# Shaping a minibinder against a fluoroacetyl-CoA thioesterase

Let us begin with a leucine. It lay on a strand of our target, a fluoroacetyl-CoA thioesterase from Clostridia, and in the starting model, side chains from both a strand and a helix of an 80-residue minibinder converged on it. Every structure and every effect on binding described here came from computation, and none from an experiment.

The target sequence, possibly one domain of the enzyme, was: MIGIPKFGPGLTETVQKLITEKDTALHFGSGALKTLLATPVLTALMIEATAKMIDPKLPEGLITIGKSINITHEKPTPAGMTVTVKAELKEIDGNRLLFQLKAYDELGEIGHGIHERYIVSHSGILKSAEDRKKLLESKD

The starting binder was: DKIKIERFKDKNGKDALRLRLDGYTIDVSYSRDEDGYYNLTVQYDDPDYQPLSVLGYPSFEDVVEFAIRLIREYVREAEQ

In silico complex, binder last:
Amino acid sequence: MIGIPKFGPGLTETVQKLITEKDTALHFGSGALKTLLATPVLTALMIEATAKMIDPKLPEGLITIGKSINITHEKPTPAGMTVTVKAELKEIDGNRLLFQLKAYDELGEIGHGIHERYIVSHSGILKSAEDRKKLLESKD
Amino acid sequence: DKIKIERFKDKNGKDALRLRLDGYTIDVSYSRDEDGYYNLTVQYDDPDYQPLSVLGYPSFEDVVEFAIRLIREYVREAEQ
Repeated sequence: MIGIPKFGPGLTETVQKLITEKDTALHFGSGALKTLLATPVLTALMIEATAKMIDPKLPEGLITIGKSINITHEKPTPAGMTVTVKAELKEIDGNRLLFQLKAYDELGEIGHGIHERYIVSHSGILKSAEDRKKLLESKD
Repeated sequence: DKIKIERFKDKNGKDALRLRLDGYTIDVSYSRDEDGYYNLTVQYDDPDYQPLSVLGYPSFEDVVEFAIRLIREYVREAEQ
């Protein structure tokens, strides 16, 4: 267990997914590209890689939350192929983490991106969300 | 065994807690944002540990509780 960050930029993490019909644009967006990997699914895999890299290494009670993501989905990948996402930690600036993302299928690179996450108190972010909801009760 | 806690001002003039346990030390600098939440930065006495910054603690009591839990984790890991 690494409860305390003892590392710098250069950490990597990989996730893979066999693309099935449920991962296609049939179920996301316009539905027009029924057999091809949907961009939201690629985005979710990219985020998963960054959370898997960092959150298990944080002290108890801490998580990361996403702030921004910018991706480019270059190539179409049919269902039946496997997508591999590689994330690399590029910068640490206080509680801010910046990641580079690259995605591949069996034929090569299919996309890339940049993702920004922040280290937060797990209970604190839940409390903050609850407090925001309570503002609706005071709006009259 | 027993955690000693001292309040002080860090070198930048920010409010801070110093926690000591079993020969180990962490310093927790903190500030309160305009919504009342505490943000903090932890400095370890071991230079191989990077500073840890965290947002969004709802109260000072939560900062203290986190700091206590953290130094226990630190000592346990450092003694492995």

Our leucine was the target's L62. The binder's fifth strand ran past it and alongside the target strand bearing S121, while the binder's fourth strand reached the target helix around S128. The binder's helix faced the target's P59 and N-terminal loop. Each step mutated the best design up to that point, which we will call the reference.

## Step 1: F66L

F66, on the binder's helix, rested against the target's L62. The mutation swapped its aromatic ring for a smaller, branched hydrocarbon.

The result was a poorer predicted binder, and the reference stood. The variant could not be placed reliably on the target, so there were no new contacts to inspect. Perhaps leucine lacked the breadth to cover L62.

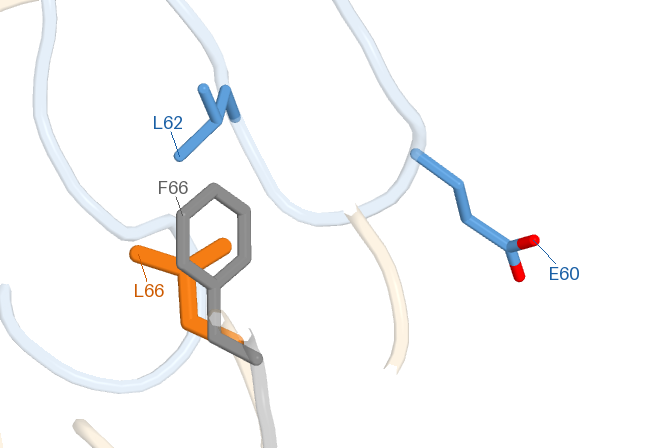
F66L beside target E60 and L62, with the old side chain in gray, the new one in orange and the target's residues in blue. Throughout, dashed lines are the polar contacts of just the one model drawn; only those that persist from model to model count as bonds in the text.

## Step 2: S53P

Next came proline for S53, which sat in the binder's fifth strand and touched the target's loop residues G94 and N95.

Computed binding went down, no trustworthy pose emerged, and serine stayed. Proline restricts the backbone and has no amide hydrogen, so it may have distorted the strand that met the target.

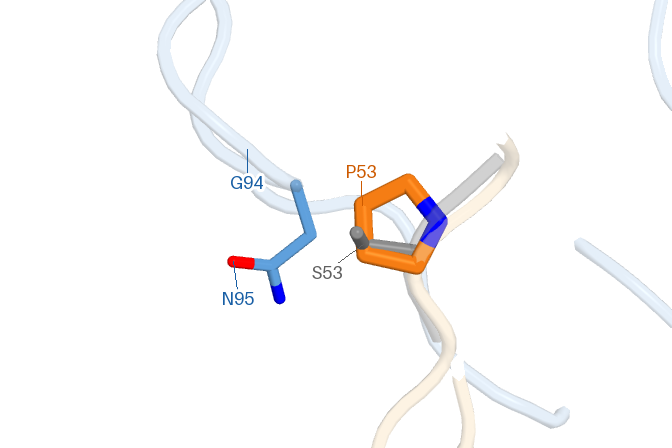
S53P with target G94 and N95.

## Step 3: S53P and E79R

The same proline, replacing the serine beside target G94 and N95, now came with E79R. E79, near the end of the binder's helix, had no consistent contact with the target.

This pair underperformed in silico and was dropped. Its placement was again uncertain. Since proline alone had behaved similarly, it was the likelier cause, and the charge reversal brought no evident rescue.

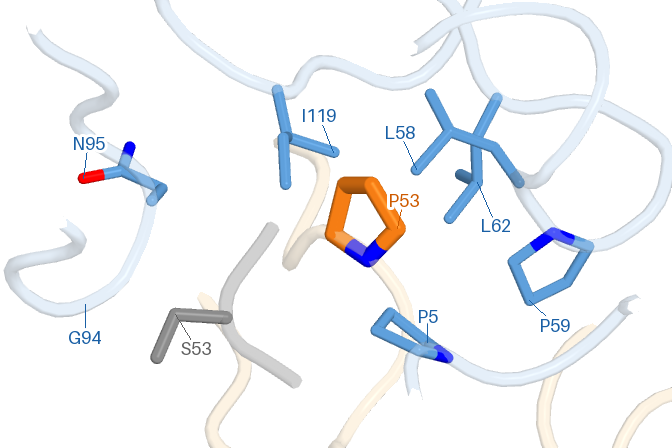
S53P, with the variant laid onto the earlier design's pose, among target P5, L58, P59, L62, G94, N95 and I119.

## Step 4: G56Y and E73Y

Here two positions became tyrosine. G56, in the binder's fifth strand, only grazed target S121 and G124. E73, on the binder's helix, lay against target P59 and hydrogen-bonded to the backbone of E60.

Computed binding held roughly level, so the reference was kept. Y56 reached the target's V120, I125 and S128, but Y73 found no lasting partner. The binder's Y44 and Y74 also lost target I4, and its L52 lost P59. Gains on one side may have offset losses on the other.

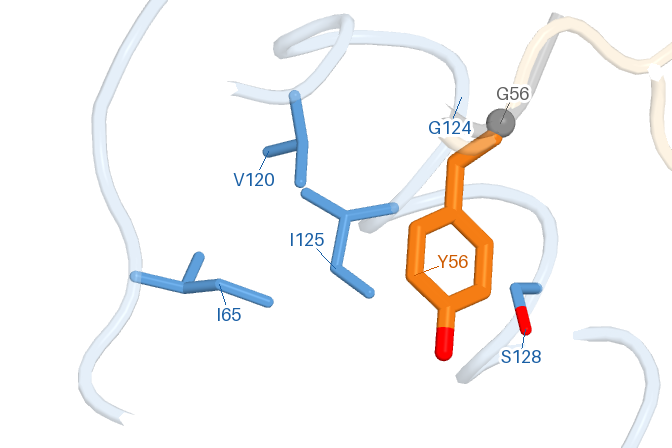
G56Y among target I65, V120, G124, I125 and S128.

## Step 5: Y37W and Y49K

Y37, on the binder's fourth strand, leaned on target S128 and hydrogen-bonded to D131. Y49, in a binder loop, touched target I4. They became tryptophan and lysine, respectively.

Together they made a poorer predicted binder, without a dependable pose, and neither was retained. A bulkier ring against the target helix or a charge beside the nonpolar I4 could have been responsible; this step could not separate them.

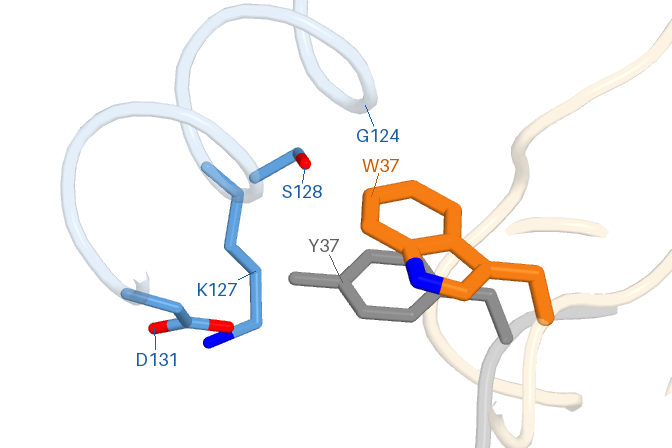
Y37W with target G124, K127, S128 and D131.

## Step 6: L52W and R69Q

L52, in the binder's fifth strand, nestled among target P5, P59 and L62, while R69, on the binder's helix, just brushed target E60 and G61. The mutations enlarged the first and neutralized the second.

The variant underperformed in silico and was set aside, its position on the target unresolved. Tryptophan may have overfilled a nonpolar hollow, though removing a positive charge near E60 could also have mattered.

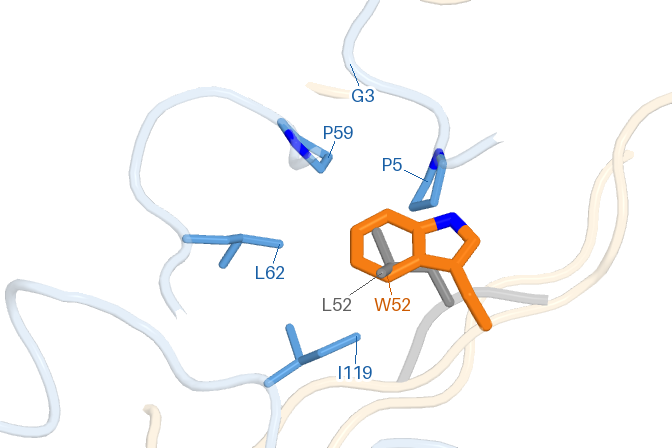
L52W among target G3, P5, P59, L62 and I119.

## Step 7: F66M

We return to the binder's F66, the helix residue resting on target L62. This time it became methionine, which is long, flexible and nonpolar.

Down went computed binding, and the starting design remained the reference. As with leucine, no convincing pose appeared. The two results suggested that nonpolar character alone was insufficient here, and that the ring's shape mattered.

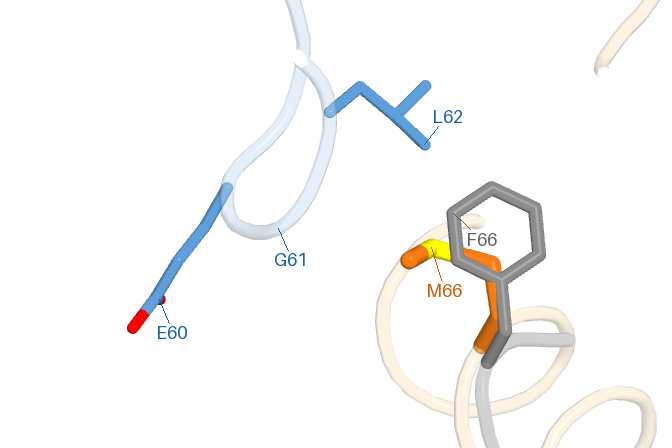
F66M with target E60, G61 and L62.

## Step 8: Y57M

Methionine was also tried in place of Y57, which lay in the binder's fifth strand against target S121.

This was a far better predicted binder, and it became the reference. M57 still touched S121, and the gains appeared elsewhere. The binder's Y37 added a contact with target G124 and a hydrogen bond to the backbone of S128, and its F66 now reached P59. A slimmer, more flexible side chain may have let the whole binder settle more closely.

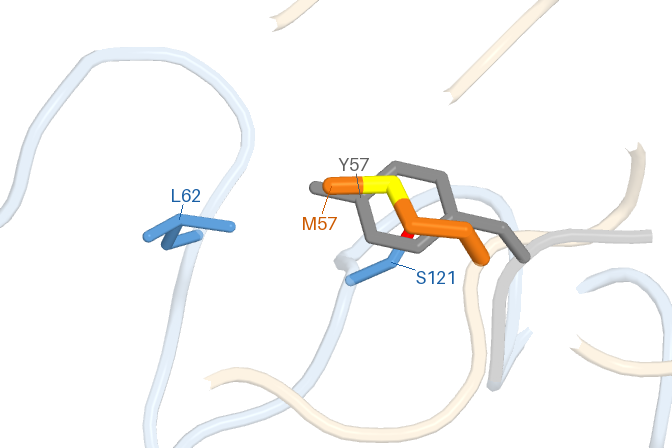
Y57M with target L62 and S121.

## Step 9: S53I

With M57 in place, the binder's S53, still against target G94 and N95, was changed to isoleucine.

Computed binding fell sharply, and the mutation was discarded. The model offered no reliable arrangement of the complex. Isoleucine generally suits strands, so the likelier trouble was its branched, nonpolar bulk against a polar turn of the target.

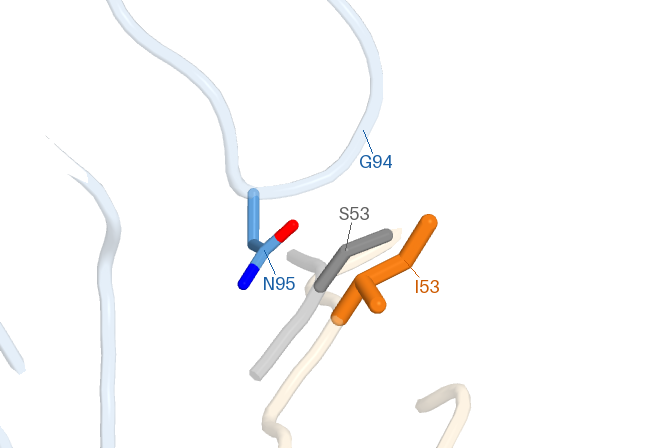
S53I with target G94 and N95.

## Step 10: E77R

In the current reference, E77 on the binder's helix formed a salt bridge with target K6. Arginine reversed its charge.

The variant performed about the same in silico, leaving the reference unchanged. R77 only skimmed target I2 and G3, and the salt bridge was gone. So was a close approach between like charges, the binder's E73 and the target's E60. Either these changes balanced, or the salt bridge had contributed little.

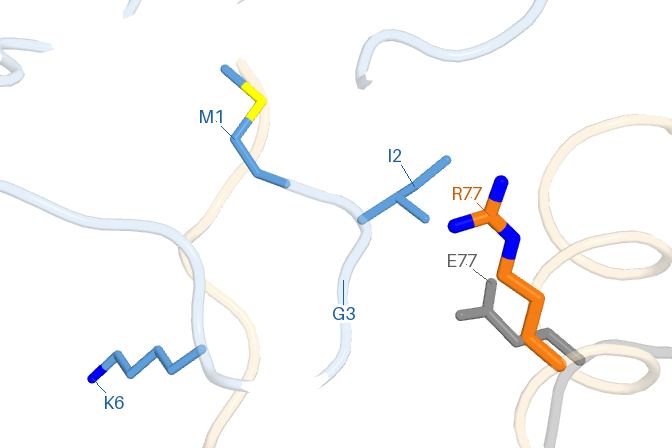
E77R with target M1, I2, G3 and K6.

## Step 11: Q50L

Q50, in a binder loop, lay against target I4 in the reference. It was replaced by the nonpolar leucine.

This was neither a better nor a poorer predicted binder, and it was not carried forward. L50 made only glancing contact with target P5, F7, G8 and I92, while the binder's M57 lost S121. Leucine apparently found no snug place to bury itself.

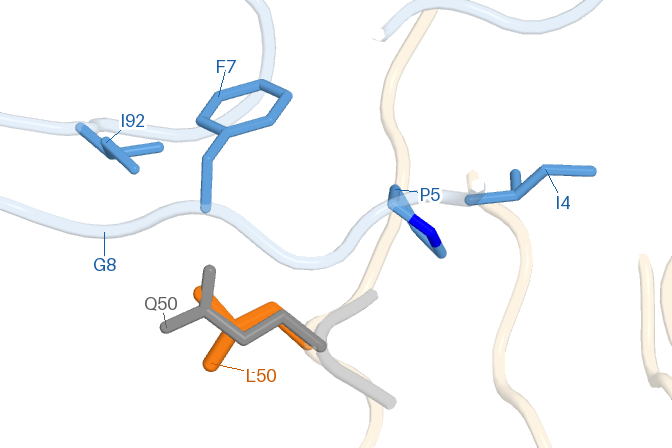
Q50L among target I4, P5, F7, G8 and I92.

## Step 12: Y37R and V54I

The binder's Y37 now covered target G124 and S128 and hydrogen-bonded to the S128 backbone. V54, in its fifth strand, touched target L62 and V120. These became arginine and isoleucine.

The pair underperformed by a wide margin in silico and was rejected. R37 kept S128 and formed a salt bridge with D131, but it lost G124 and came close to the positive K127. I54 kept valine's partners, and binder E73 no longer crowded target E60. Losing the flat ring, repelling K127 or overpacking at position 54 might each have cost more than the salt bridge offered.

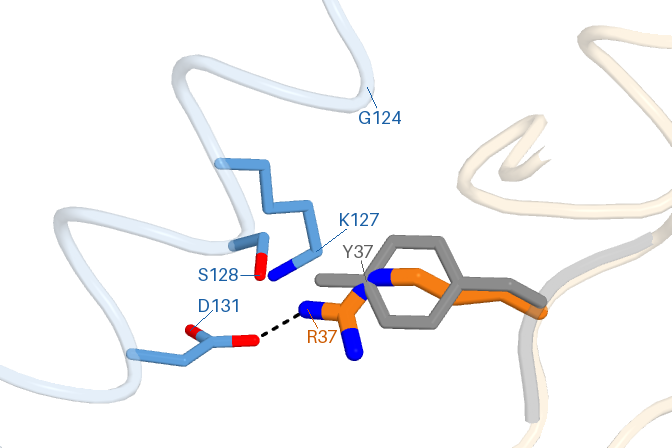
Y37R with target G124, K127, S128 and D131.

## Step 13: S53N

Asparagine, polar like serine but larger, was the next replacement for the binder's S53, beside target G94 and N95.

It gave a poorer predicted binder, so serine stayed. N53 touched the same target residues, and the contacts did not explain the decline. Taken with proline and isoleucine, it suggested that this position favored a very small polar residue.

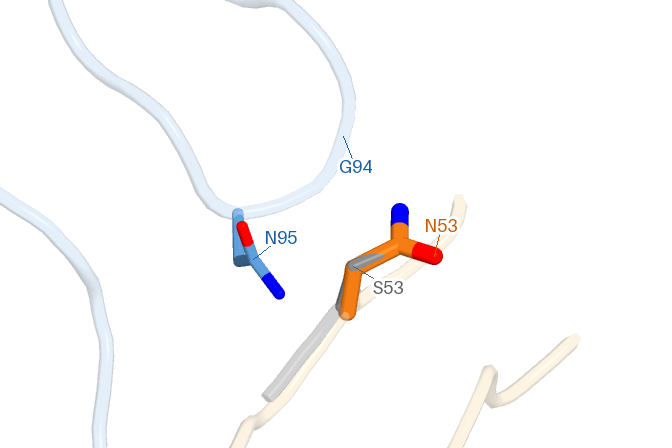
S53N with target G94 and N95.

## Step 14: F66S

The binder's F66, by now spanning target P59 and L62 from the helix, was changed to serine.

Computed binding dropped steeply, and phenylalanine was kept. S66 had no persistent target contact, although the binder's V54 picked up I119. Serine presumably left the nonpolar patch uncovered, consistent with the idea from leucine and methionine that a broad ring fitted best.

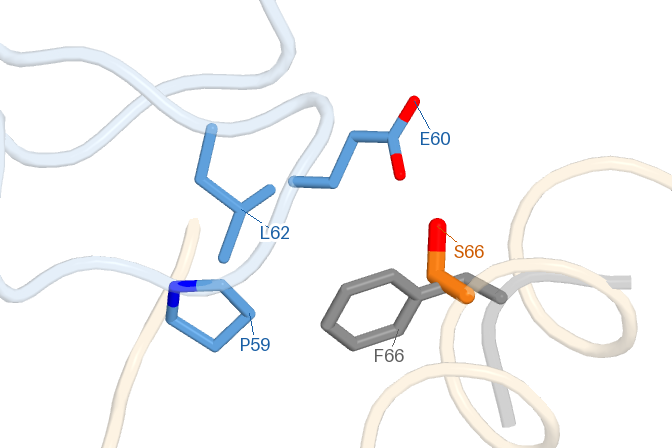
F66S with target P59, E60 and L62.

## Step 15: Y37F and Q50R

Y37F removed the hydroxyl from the binder ring that touched target G124 and S128 and hydrogen-bonded to the S128 backbone. Q50R put a long, positive side chain in the binder loop beside target I4.

This design outperformed the reference in silico and took its place. F37 lay across G124, K127 and S128, while R50 reached I92. The close approach of binder E73 to target E60 also disappeared. The hydroxyl seemed dispensable, perhaps because the ring's fit against the helix mattered more, but neither mutation could be credited alone.

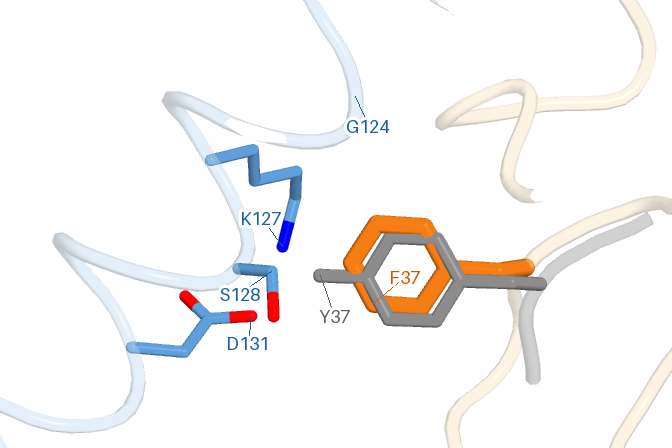
Y37F with target G124, K127, S128 and D131.

## Step 16: F37W and P58I

The binder's new F37, against target G124, K127 and S128, became tryptophan. P58, in the loop after the fifth strand, touched target S123 and G124 and became isoleucine.

The outcome was a much poorer predicted binder, and both mutations were dropped. W37 kept the same partners, and I58 traded S123 for K127. The binder's Y49 gained target P5, but its E73 again approached E60. That repulsion, the larger ring or the loss of proline's rigidity might have contributed. Tryptophan at 37 had now featured in two setbacks, though never alone.

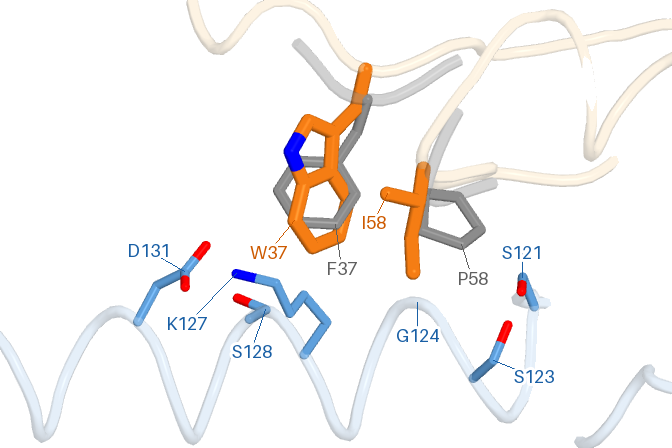
F37W and P58I with target S121, S123, G124, K127, S128 and D131.

## Step 17: Y49N and L55Q

Y49, in the binder loop against target I4, became asparagine. L55, in the fifth strand, became glutamine; its side chain had touched target N95 and Y118, and its backbone had hydrogen-bonded to those of I119 and S121.

Computed binding went up, making this the new reference. N49 still touched I4. Q55 preserved the backbone pairing and hydrogen-bonded to N95, plausibly a better match for that polar neighbor. Along the binder's helix, L70 gained target G3, E73 gained M1 and Y74 gained I4. How the benefit divided between the mutations remained unknown.

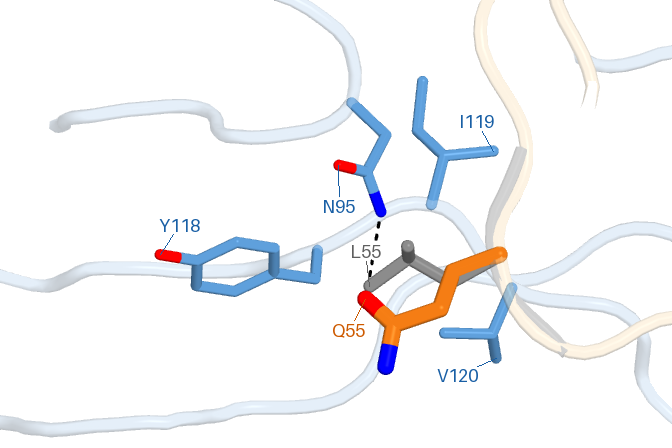
L55Q with target N95, Y118, I119 and V120.

## The design with Y37F, Y49N, Q50R, L55Q and Y57M

That last reference was the best design overall, a far better predicted binder than the start, with a confidently modelled interface.

Its sequence was: DKIKIERFKDKNGKDALRLRLDGYTIDVSYSRDEDGFYNLTVQYDDPDNRPLSVQGMPSFEDVVEFAIRLIREYVREAEQ

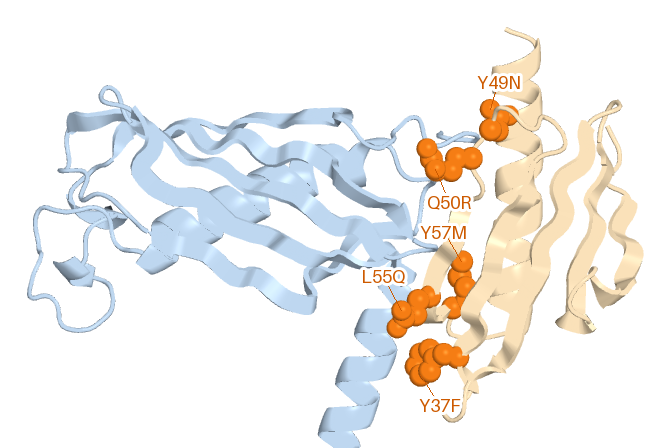
The whole final complex, with the target in pale blue, the binder in pale orange and the side chains that differ from the start as orange spheres.

So what did this target want? Around its L62 and P59, the predictions favored nonpolar cover from the binder's L52, V54 and especially F66, where leucine, methionine and serine all fell short. Along the target's I119 to S121, they favored backbone pairing through binder position 55, with methionine rather than tyrosine at 57. Beside target G94 and N95, they favored a small serine at 53 over proline, isoleucine or asparagine.

Other preferences rested on paired mutations and were less certain. The favored design laid F37 across the target's G124, K127 and S128, kept P58 nearby, offered Q55 to target N95, and placed N49 and R50 against target I4 and I92. Designs with tryptophan at 37 or 52, or arginine at 37, were disfavored. Overall, the predictions favored paired strands and closely fitted side chains, and gave little reason to add bulk or pursue a lone salt bridge.